The target was the antitoxin of a RelE/RelB toxin-antitoxin system from Thermoactinomyces.

Target sequence: MQALLATEVRRNWSSVFDSVVRQKPQPIRKNRDHAWLINDQQLKDVLSRYRFTLKYEVDETGAYCGYLEEIDIVCDAPNLKELKKEVACDLIEYAKEYMEDFQLYYVAPNRKKHFPYVLHVLNQNNIQEVAALLDAEMEGA

Starting minibinder: SLGEQYRKIREFRHQLRKLVKEKDKEEFYKVVDEILEFIASISNKRAIELAKWVKDNPEELFEQ

Here is the predicted structure of the unmutated complex.
């Protein structure tokens, strides 16, 4: 796919933007730097596979104890539904913090890999949609 | 109980994230000491992951 020069994009902004929104992503270059324009729905399609594996077990008191494999979040709750809700809440807070201090999180060796998950979480409309990204698996089953 | 251990681990993570946001180095390292004592007192894979999270919040988070 041919990249447009940044000057060409600036000169033809309206037609480039309309093409990106209505048709397909557009790579852009300025010297050796590269960037992309992509519309919201196509970005959501790209991110759709960034789901979470929620591993959980139930202790002797009946508490549901769970953790995510992809991001280091742990929670306990009275049942699976509440466990998913608490995990989703913590994911949203983590994702917001990640974007607020992006240069610190994205350059950290152990946190760079979280970025597509973070972006996917932030693209959800509410906590229920974030919870729907969790695929729950009972440990030791 | 395992649930009490998970709750404590989650609380430590919340505390550390809050202290990084507030740039409170002194209290951050006090909580790190509490985490190390907690890890020493239990045998829990999730506590090992907490230790990794502590490692991932290096000094530069406070030097903005």
């Amino acid at each position: 796919m041919q990249a447009l020069l940044a000057t060409e994009v600036r000169r033809n902004w309206s037609s480039v933007f309309d093409s990106v929104v209505r048709q397909k992503p557009q790579p852009i270059r300025k010297n050796r730097d590269h960037a992309w324009l992509i519309n919201d729905q196509q970005l959501k399609d790209v991110l759709s596979r960034y789901r979470f594996t929620l591993k959980y077990e139930v202790d002797e008191t009946g508490a549901y104890c769970g953790y995510l494999e992809e991001i280091d979040i742990v929670c306990d709750a009275p049942n699976l539904k509440e466990l998913k809700k608490e995990v989703a809440c913590d994911l949203i807070e983590y994702a917001k913090e990640y974007m607020e201090d992006f240069q610190l999180y994205y350059v950290a060796p152990n946190r760079k890999k979280h970025f597509p998950y973070v972006l996917h979480v932030l693209n959800q409309n509410n906590i229920q949609e974030v919870a729907a990204l969790l695929d729950a698996e009972m440990e030791g089953a | 109980s395992l649930g009490e251990q998970y709750r404590k681990i989650r609380e430590f993570r919340h505390q550390l994230r809050k202290l990084v946001k507030e740039k409170d180095k002194e209290e951050f390292y006090k909580v790190v000491d509490e985490i190390l004592e907690f890890i020493a007192s239990i045998s829990n894979k999730r506590a090992i992951e907490l230790a990794k999270w502590v490692k991932d919040n290096p000094e530069e988070l406070f030097e903005q």

All structures and binding effects here are model predictions, and experiments might show otherwise.

## Trial 1

Binder Leu2 to Tyr, Arg10 to Pro, Asp56 to Asn and Glu60 to Asp gave a large predicted loss relative to the template (the best design so far). No reliable complex emerged. Leu2 had rested against target Glu57 and Cys65, and Arg10 had formed salt bridges with target Glu86 and Asp90. Proline removed that charge and may have distorted helix 1.

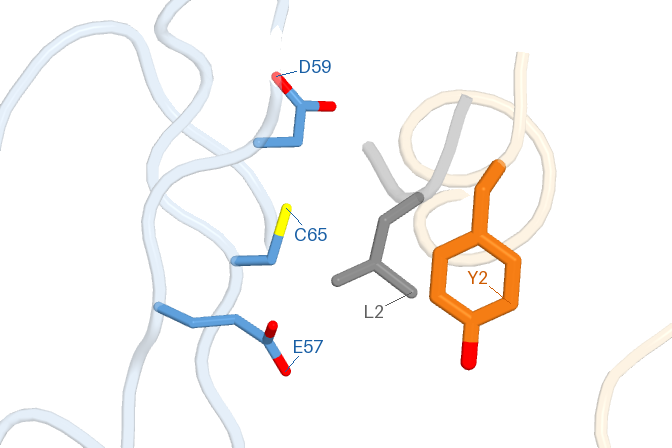
Leu2 to Tyr overlaid on the template pose near Glu57, Asp59 and Cys65, with the old side chain gray, the new one orange and target residues blue. Only one of the repeated predictions is pictured each time, with dashes for its possible hydrogen bonds; some don't hold up in repeat predictions, and the text doesn't count them.

## Trial 2

Glu4 to Asp, Arg10 to Lys, Arg13 to Asn and Asp56 to Tyr yielded a predicted binder about equivalent to the template, which was retained. Lys10 kept the salt bridge to target Glu86 but not Asp90. Asn13 still hydrogen-bonded to the target's Asp72 backbone, without arginine's salt bridge. Tyr56 lost a hydrogen bond to target Asn110 but lay against it and Pro109.

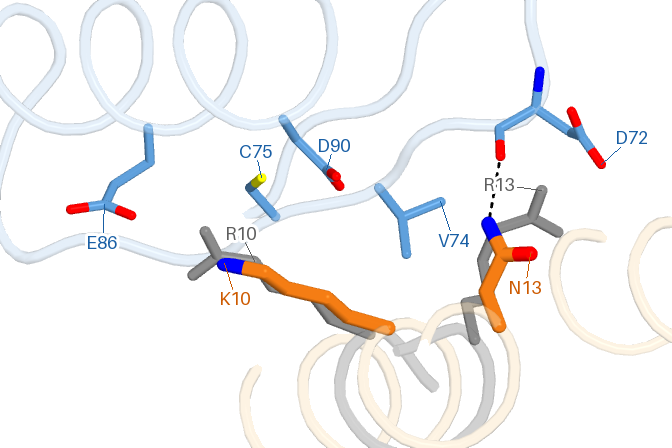
Arg10 to Lys and Arg13 to Asn near target Asp72, Glu86 and Asp90.

## Trial 3

According to the prediction, Leu2 to Gln, Arg7 to Lys, His14 to Phe and Glu49 to Ile made the binder much worse at holding the target. Its placement became uncertain. Phenylalanine could not reproduce His14's hydrogen bond to target Asp90, and lysine may have paired with target Asp76 less well than Arg7 had.

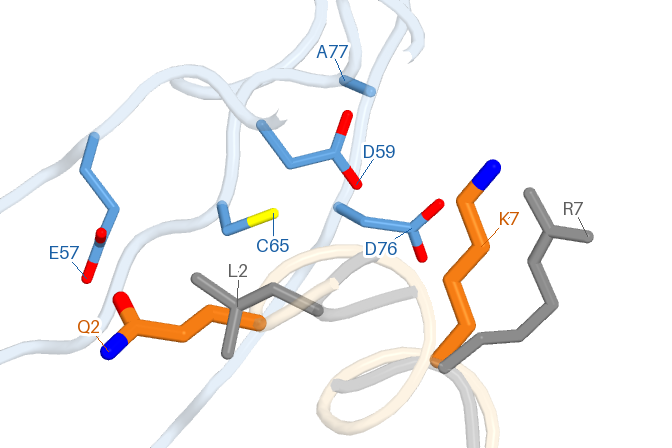
Leu2 to Gln and Arg7 to Lys overlaid on the template pose near target Glu57, Cys65 and Asp76.

## Trial 4

Given Ser1 to Arg, Arg7 to Lys, Ile9 to Thr and Arg46 to Met, the model expected greatly diminished binding. It found no dependable pose. Ile9 and Arg46 had both covered target Val74, with Arg46 also meeting Tyr67. The smaller, more polar threonine plausibly suited that hydrophobic patch poorly.

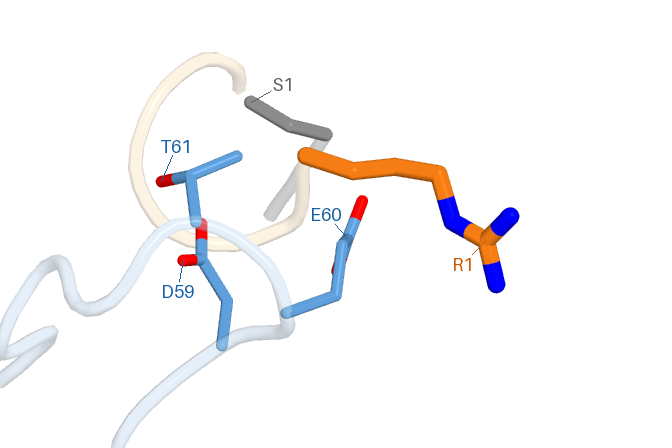
Ser1 to Arg overlaid on the template pose near target Asp59, Glu60 and Thr61.

## Trial 5

For Tyr6 to Ser, Arg7 to Val, Lys21 to Tyr and Leu61 to Asp, the computed call was far worse. The binder could not be placed reliably. Serine was probably too small to replace Tyr6's ring across target Cys65, Gly66, Val74 and Cys75. Valine could not form the salt bridge to target Asp76, and Asp61 brought charge to a position that had faced target Leu104.

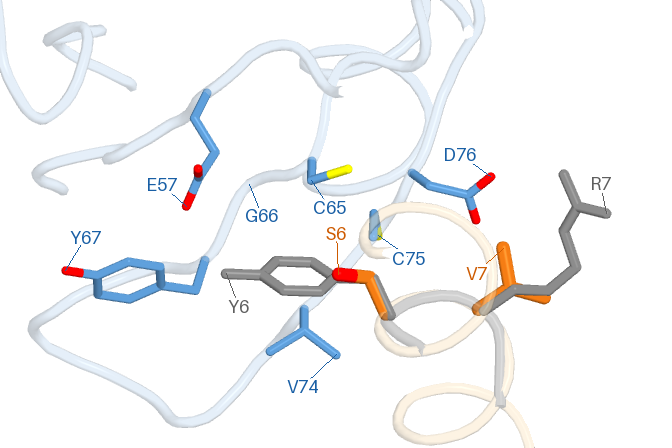
Tyr6 to Ser and Arg7 to Val overlaid on the template pose near target Cys65, Val74 and Asp76.

## Trial 6

With Leu2 to Arg and Gly3 to Ala, predicted binding was far weaker than the template's. No clear docking emerged. Gly3's backbone had hydrogen-bonded to target Asp59, a close approach that even a methyl group might obstruct. Equally, arginine may have fitted poorly where Leu2 had met target Cys65.

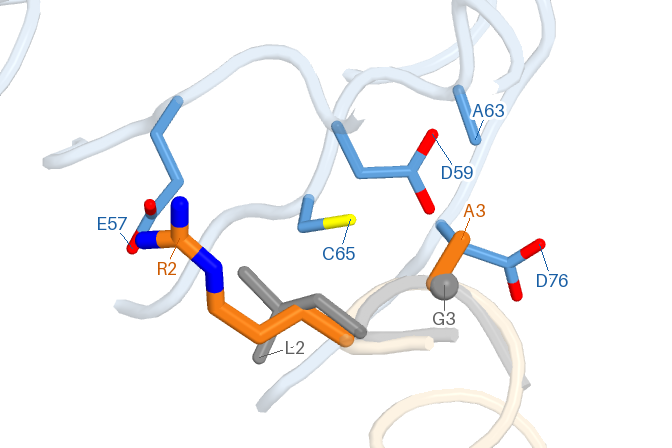
Leu2 to Arg and Gly3 to Ala overlaid on the template pose near target Glu57, Asp59 and Cys65.

## Trial 7

Leu2 to Phe, Tyr6 to His, Arg7 to Asn and Glu49 to Ser produced a large predicted loss. The modelled complex was unreliable. Histidine offered less surface than Tyr6 to the target's strands, and neutral asparagine could not form a salt bridge with target Asp76, so helix 1 may have lost two supports together.

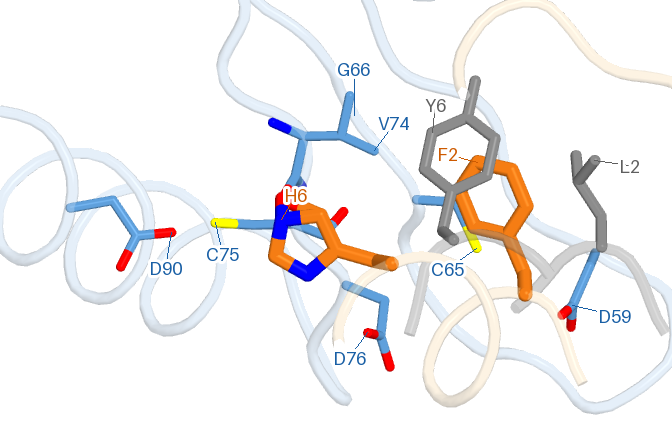
Tyr6 to His and Leu2 to Phe near target Cys65, Gly66, Val74 and Cys75.

## Trial 8

Ser1 to Tyr and Asp56 to Gln yielded a much looser predicted binder. It had no well-defined pose. Ser1 had only grazed target Asp59, Glu60 and Thr61, while Asp56 had hydrogen-bonded to target Asn110. Since position 56 had accepted tyrosine in trial 2, crowding at position 1 was one possibility, but the contacts did not settle it.

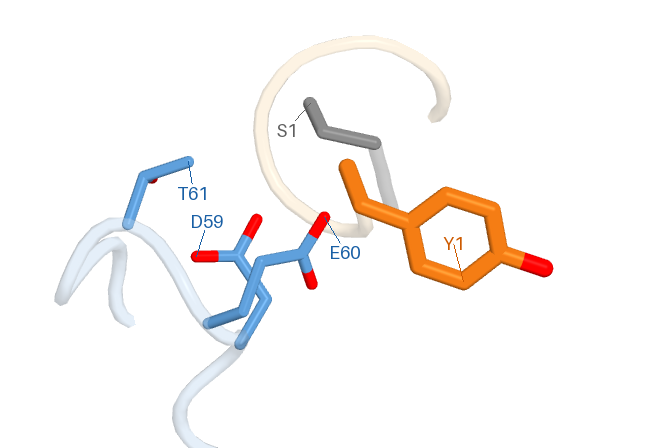
Ser1 to Tyr overlaid on the template pose near target Asp59, Glu60 and Thr61.

## Trial 9

The prediction was that Ile9 to Thr, Arg10 to Pro, Glu49 to Lys and Asp56 to Val left the binder far less able to hold the target. Docking was uncertain. Threonine offered less hydrophobic cover for target Val74, and proline, lacking a backbone NH, likely disturbed the helix while removing Arg10's salt bridges.

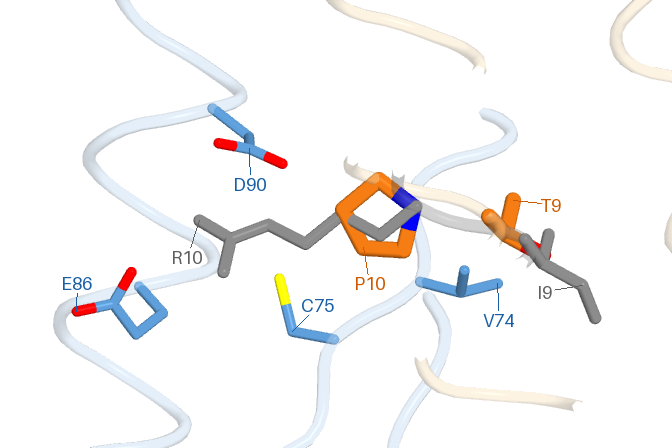
Arg10 to Pro and Ile9 to Thr overlaid on the template pose near target Val74, Glu86 and Asp90.

## Trial 10

Given Arg10 to Gln, Arg46 to Gln, Glu49 to His and Leu61 to Phe, expected binding fell sharply. No trustworthy pose remained. Two positive charges disappeared opposite a largely acidic surface, and Arg46's contacts with target Tyr67 and Val74 may have suffered too.

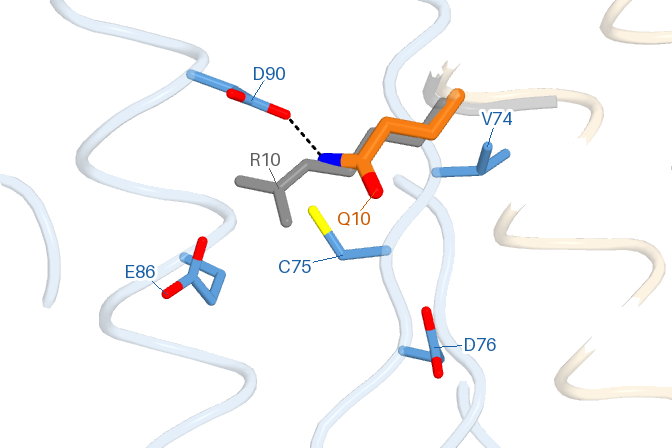
Arg10 to Gln near target Cys75, Glu86 and Asp90.

## Trial 11

For Glu4 to Asp and Arg13 to Asn, the computed call was better, and this variant became the template. Position 4 had no lasting target contact either way. Asn13 only brushed target Asp72, giving up arginine's salt bridge and hydrogen bond, so those contacts did not explain the gain. Both substitutions had appeared in trial 2, suggesting that Lys10, Tyr56 or both had offset their benefit.

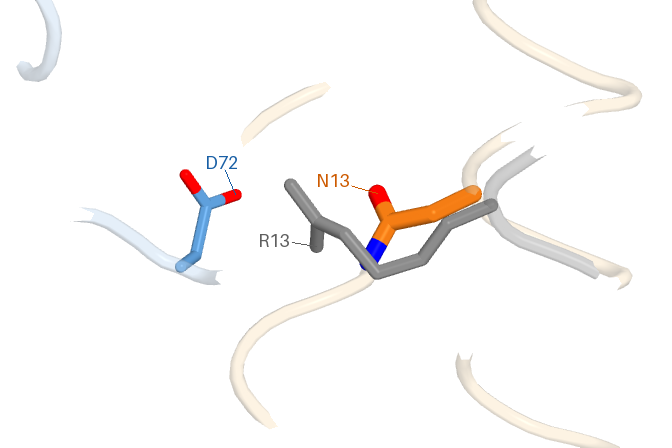
Arg13 to Asn beside target Asp72.

## Trial 12

The variant with Arg10 to Phe, Arg17 to Phe, Asp56 to Ser and Leu61 to Ile appeared in the model to bind far less strongly than the template. Its position was unresolved. Arg10 had paired with target Glu86 and Asp90, and Arg17 had lain against target Tyr94 and Glu97. Two nonpolar rings probably suited this acidic stretch poorly.

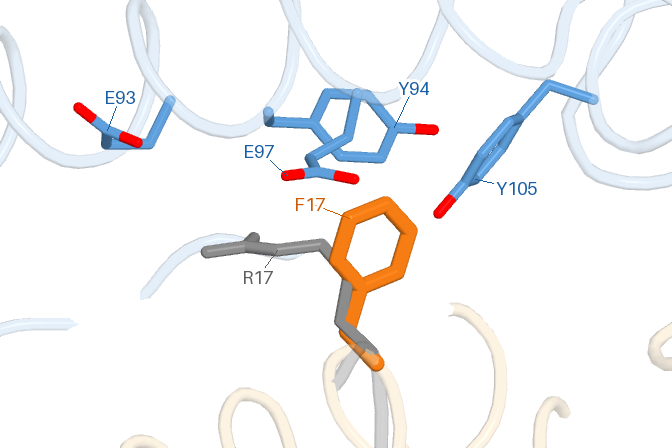
Arg17 to Phe overlaid on the template pose near target Glu93, Tyr94 and Glu97.

## Trial 13

Lys23 to Arg, Phe28 to Val, Trp53 to Arg and Asn57 to Gly brought a large predicted gain, and all were carried into the new template.

The pose shifted. Trp53 had leaned on target Arg111, whereas Arg53 hydrogen-bonded to the target backbone at Leu68 and Ile71 and lay against Asp72. Arg23 gained a salt bridge to target Asp101, Gly57 lightly touched target Arg111, and Val28 stayed outside the interface. Binder Arg46 gained a hydrogen bond to target Tyr67, while Asp56 lost its hold on target Asn110. The new arginines plausibly suited the acidic surface, though neither was tested alone.

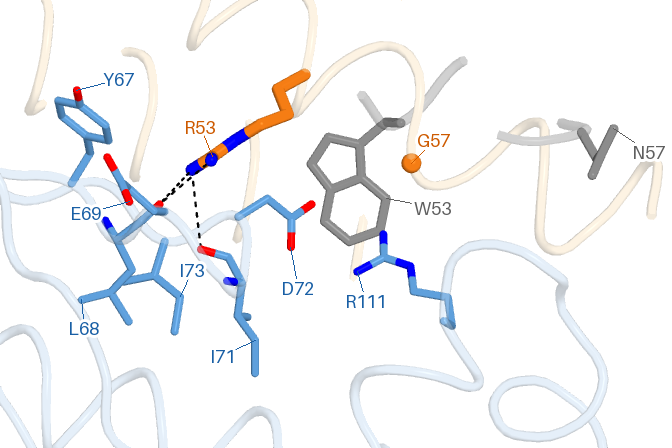
Trp53 to Arg and Asn57 to Gly near target Leu68, Ile71, Asp72 and Arg111, with the old binder overlaid on the new pose.

## Trial 14

Arg17 to Tyr, Leu50 to Ile, Gly57 to Glu and Glu60 to His yielded a looser predicted binder, so the template stood. Tyr17 hydrogen-bonded to target Asp72 and Arg111 but lost the salt bridge to Glu97. Glu57 paired with target Arg111, yet sat near the like-charged Asp72. Ile50 kept leucine's contacts, and His60 added a hydrogen bond to target Asn110. The lost bridge and the repulsion may have outweighed the new bonds.

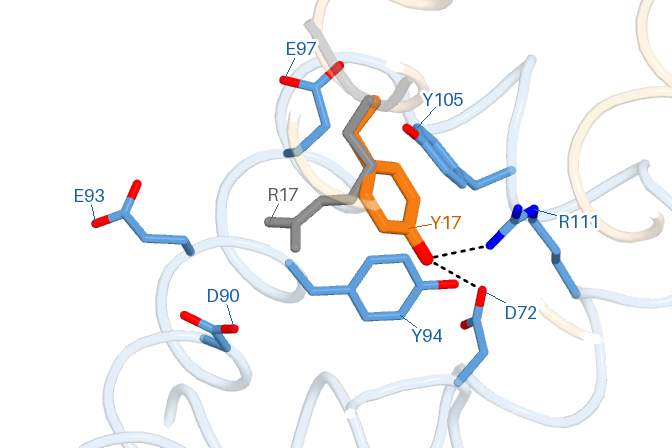
Arg17 to Tyr near target Asp72, Tyr94, Glu97 and Arg111.

## Trial 15

According to the model, Arg10 to Tyr, Arg53 to Trp, Val54 to His and Leu61 to Val made the binder much worse at holding the target. Tyr10 still touched target Val74 and Cys75 but lost both salt bridges. Trp53 met target Ile71, Asp72 and His114 without arginine's backbone hydrogen bonds. His54, like valine, only skimmed target Asp72, and Val61 traded target Tyr105 for Val107. Losing polar bonds at several sites, including binder Arg46's bridge to target Glu139, was a plausible cause.

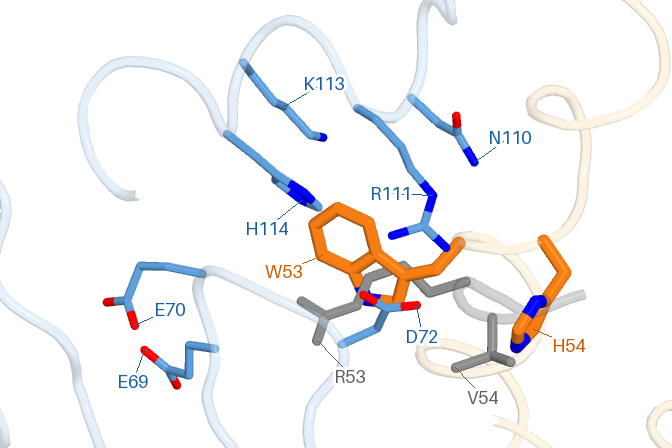
Arg53 to Trp and Val54 to His near target Glu69, Asp72 and His114, with the old binder overlaid on the new pose.

## Trial 16

Given Arg10 to His, Glu27 to Gly, Leu36 to Asp and Pro58 to Gln, the model expected improved binding, and all four were kept. His10 exchanged arginine's salt bridges for a hydrogen bond to the target's Val74 backbone. Binder Arg17 picked up target Asp90, perhaps compensating, and binder Gln64 gained a hydrogen bond to the target's Leu104 backbone. Gly27 and Asp36 made no lasting target contact, and Gln58 only grazed target Asp72 and Arg111. No single substitution could be credited.

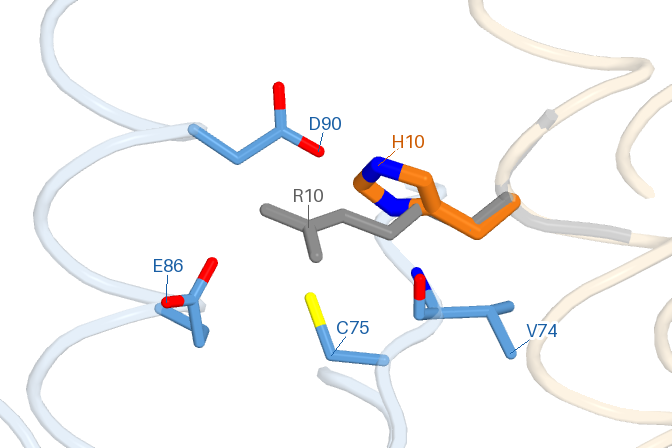
Arg10 to His near target Val74, Cys75, Glu86 and Asp90.

## The resulting design

The best design combined trials 11, 13 and 16. It had a confidently modelled interface and far better predicted binding than the start.

Final sequence: SLGDQYRKIHEFNHQLRKLVKERDKEGVYKVVDEIDEFIASISNKRAIELAKRVKDGQEELFEQ

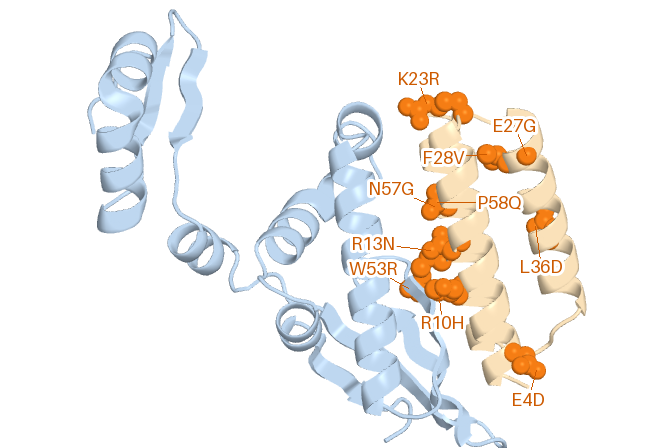
The whole final complex, with the target pale blue, the binder pale orange and side chains that differ from the start shown as orange spheres.

Because substitutions came in groups, the preferences at each position were inferences. Against the target's strands, the predictions favored Leu2 by Cys65, a tiny Gly3 by Asp59, a large aromatic Tyr6, and hydrophobic Ile9 and Leu50 over Val74. Binder Leu61 covered target Leu104 and Tyr105.

Around these, they favored positive or hydrogen-bonding side chains facing the target's acids: Arg7 to Asp76, His14 to Asp90, Arg17 to Asp90 and Glu97, Lys21 to Glu100, Arg23 to Asp101, Arg46 to Glu139 and Arg53 near Asp72. Not every salt bridge was needed, since His10 and Asn13 ended up bonding to the target backbone instead.

The predictions argued against variants with bulk at position 1, replacements at 2, 3, 6 or 7, threonine at 9, proline at 10, phenylalanine or tyrosine at 10 or 17, or an acid at 57, close to target Asp72.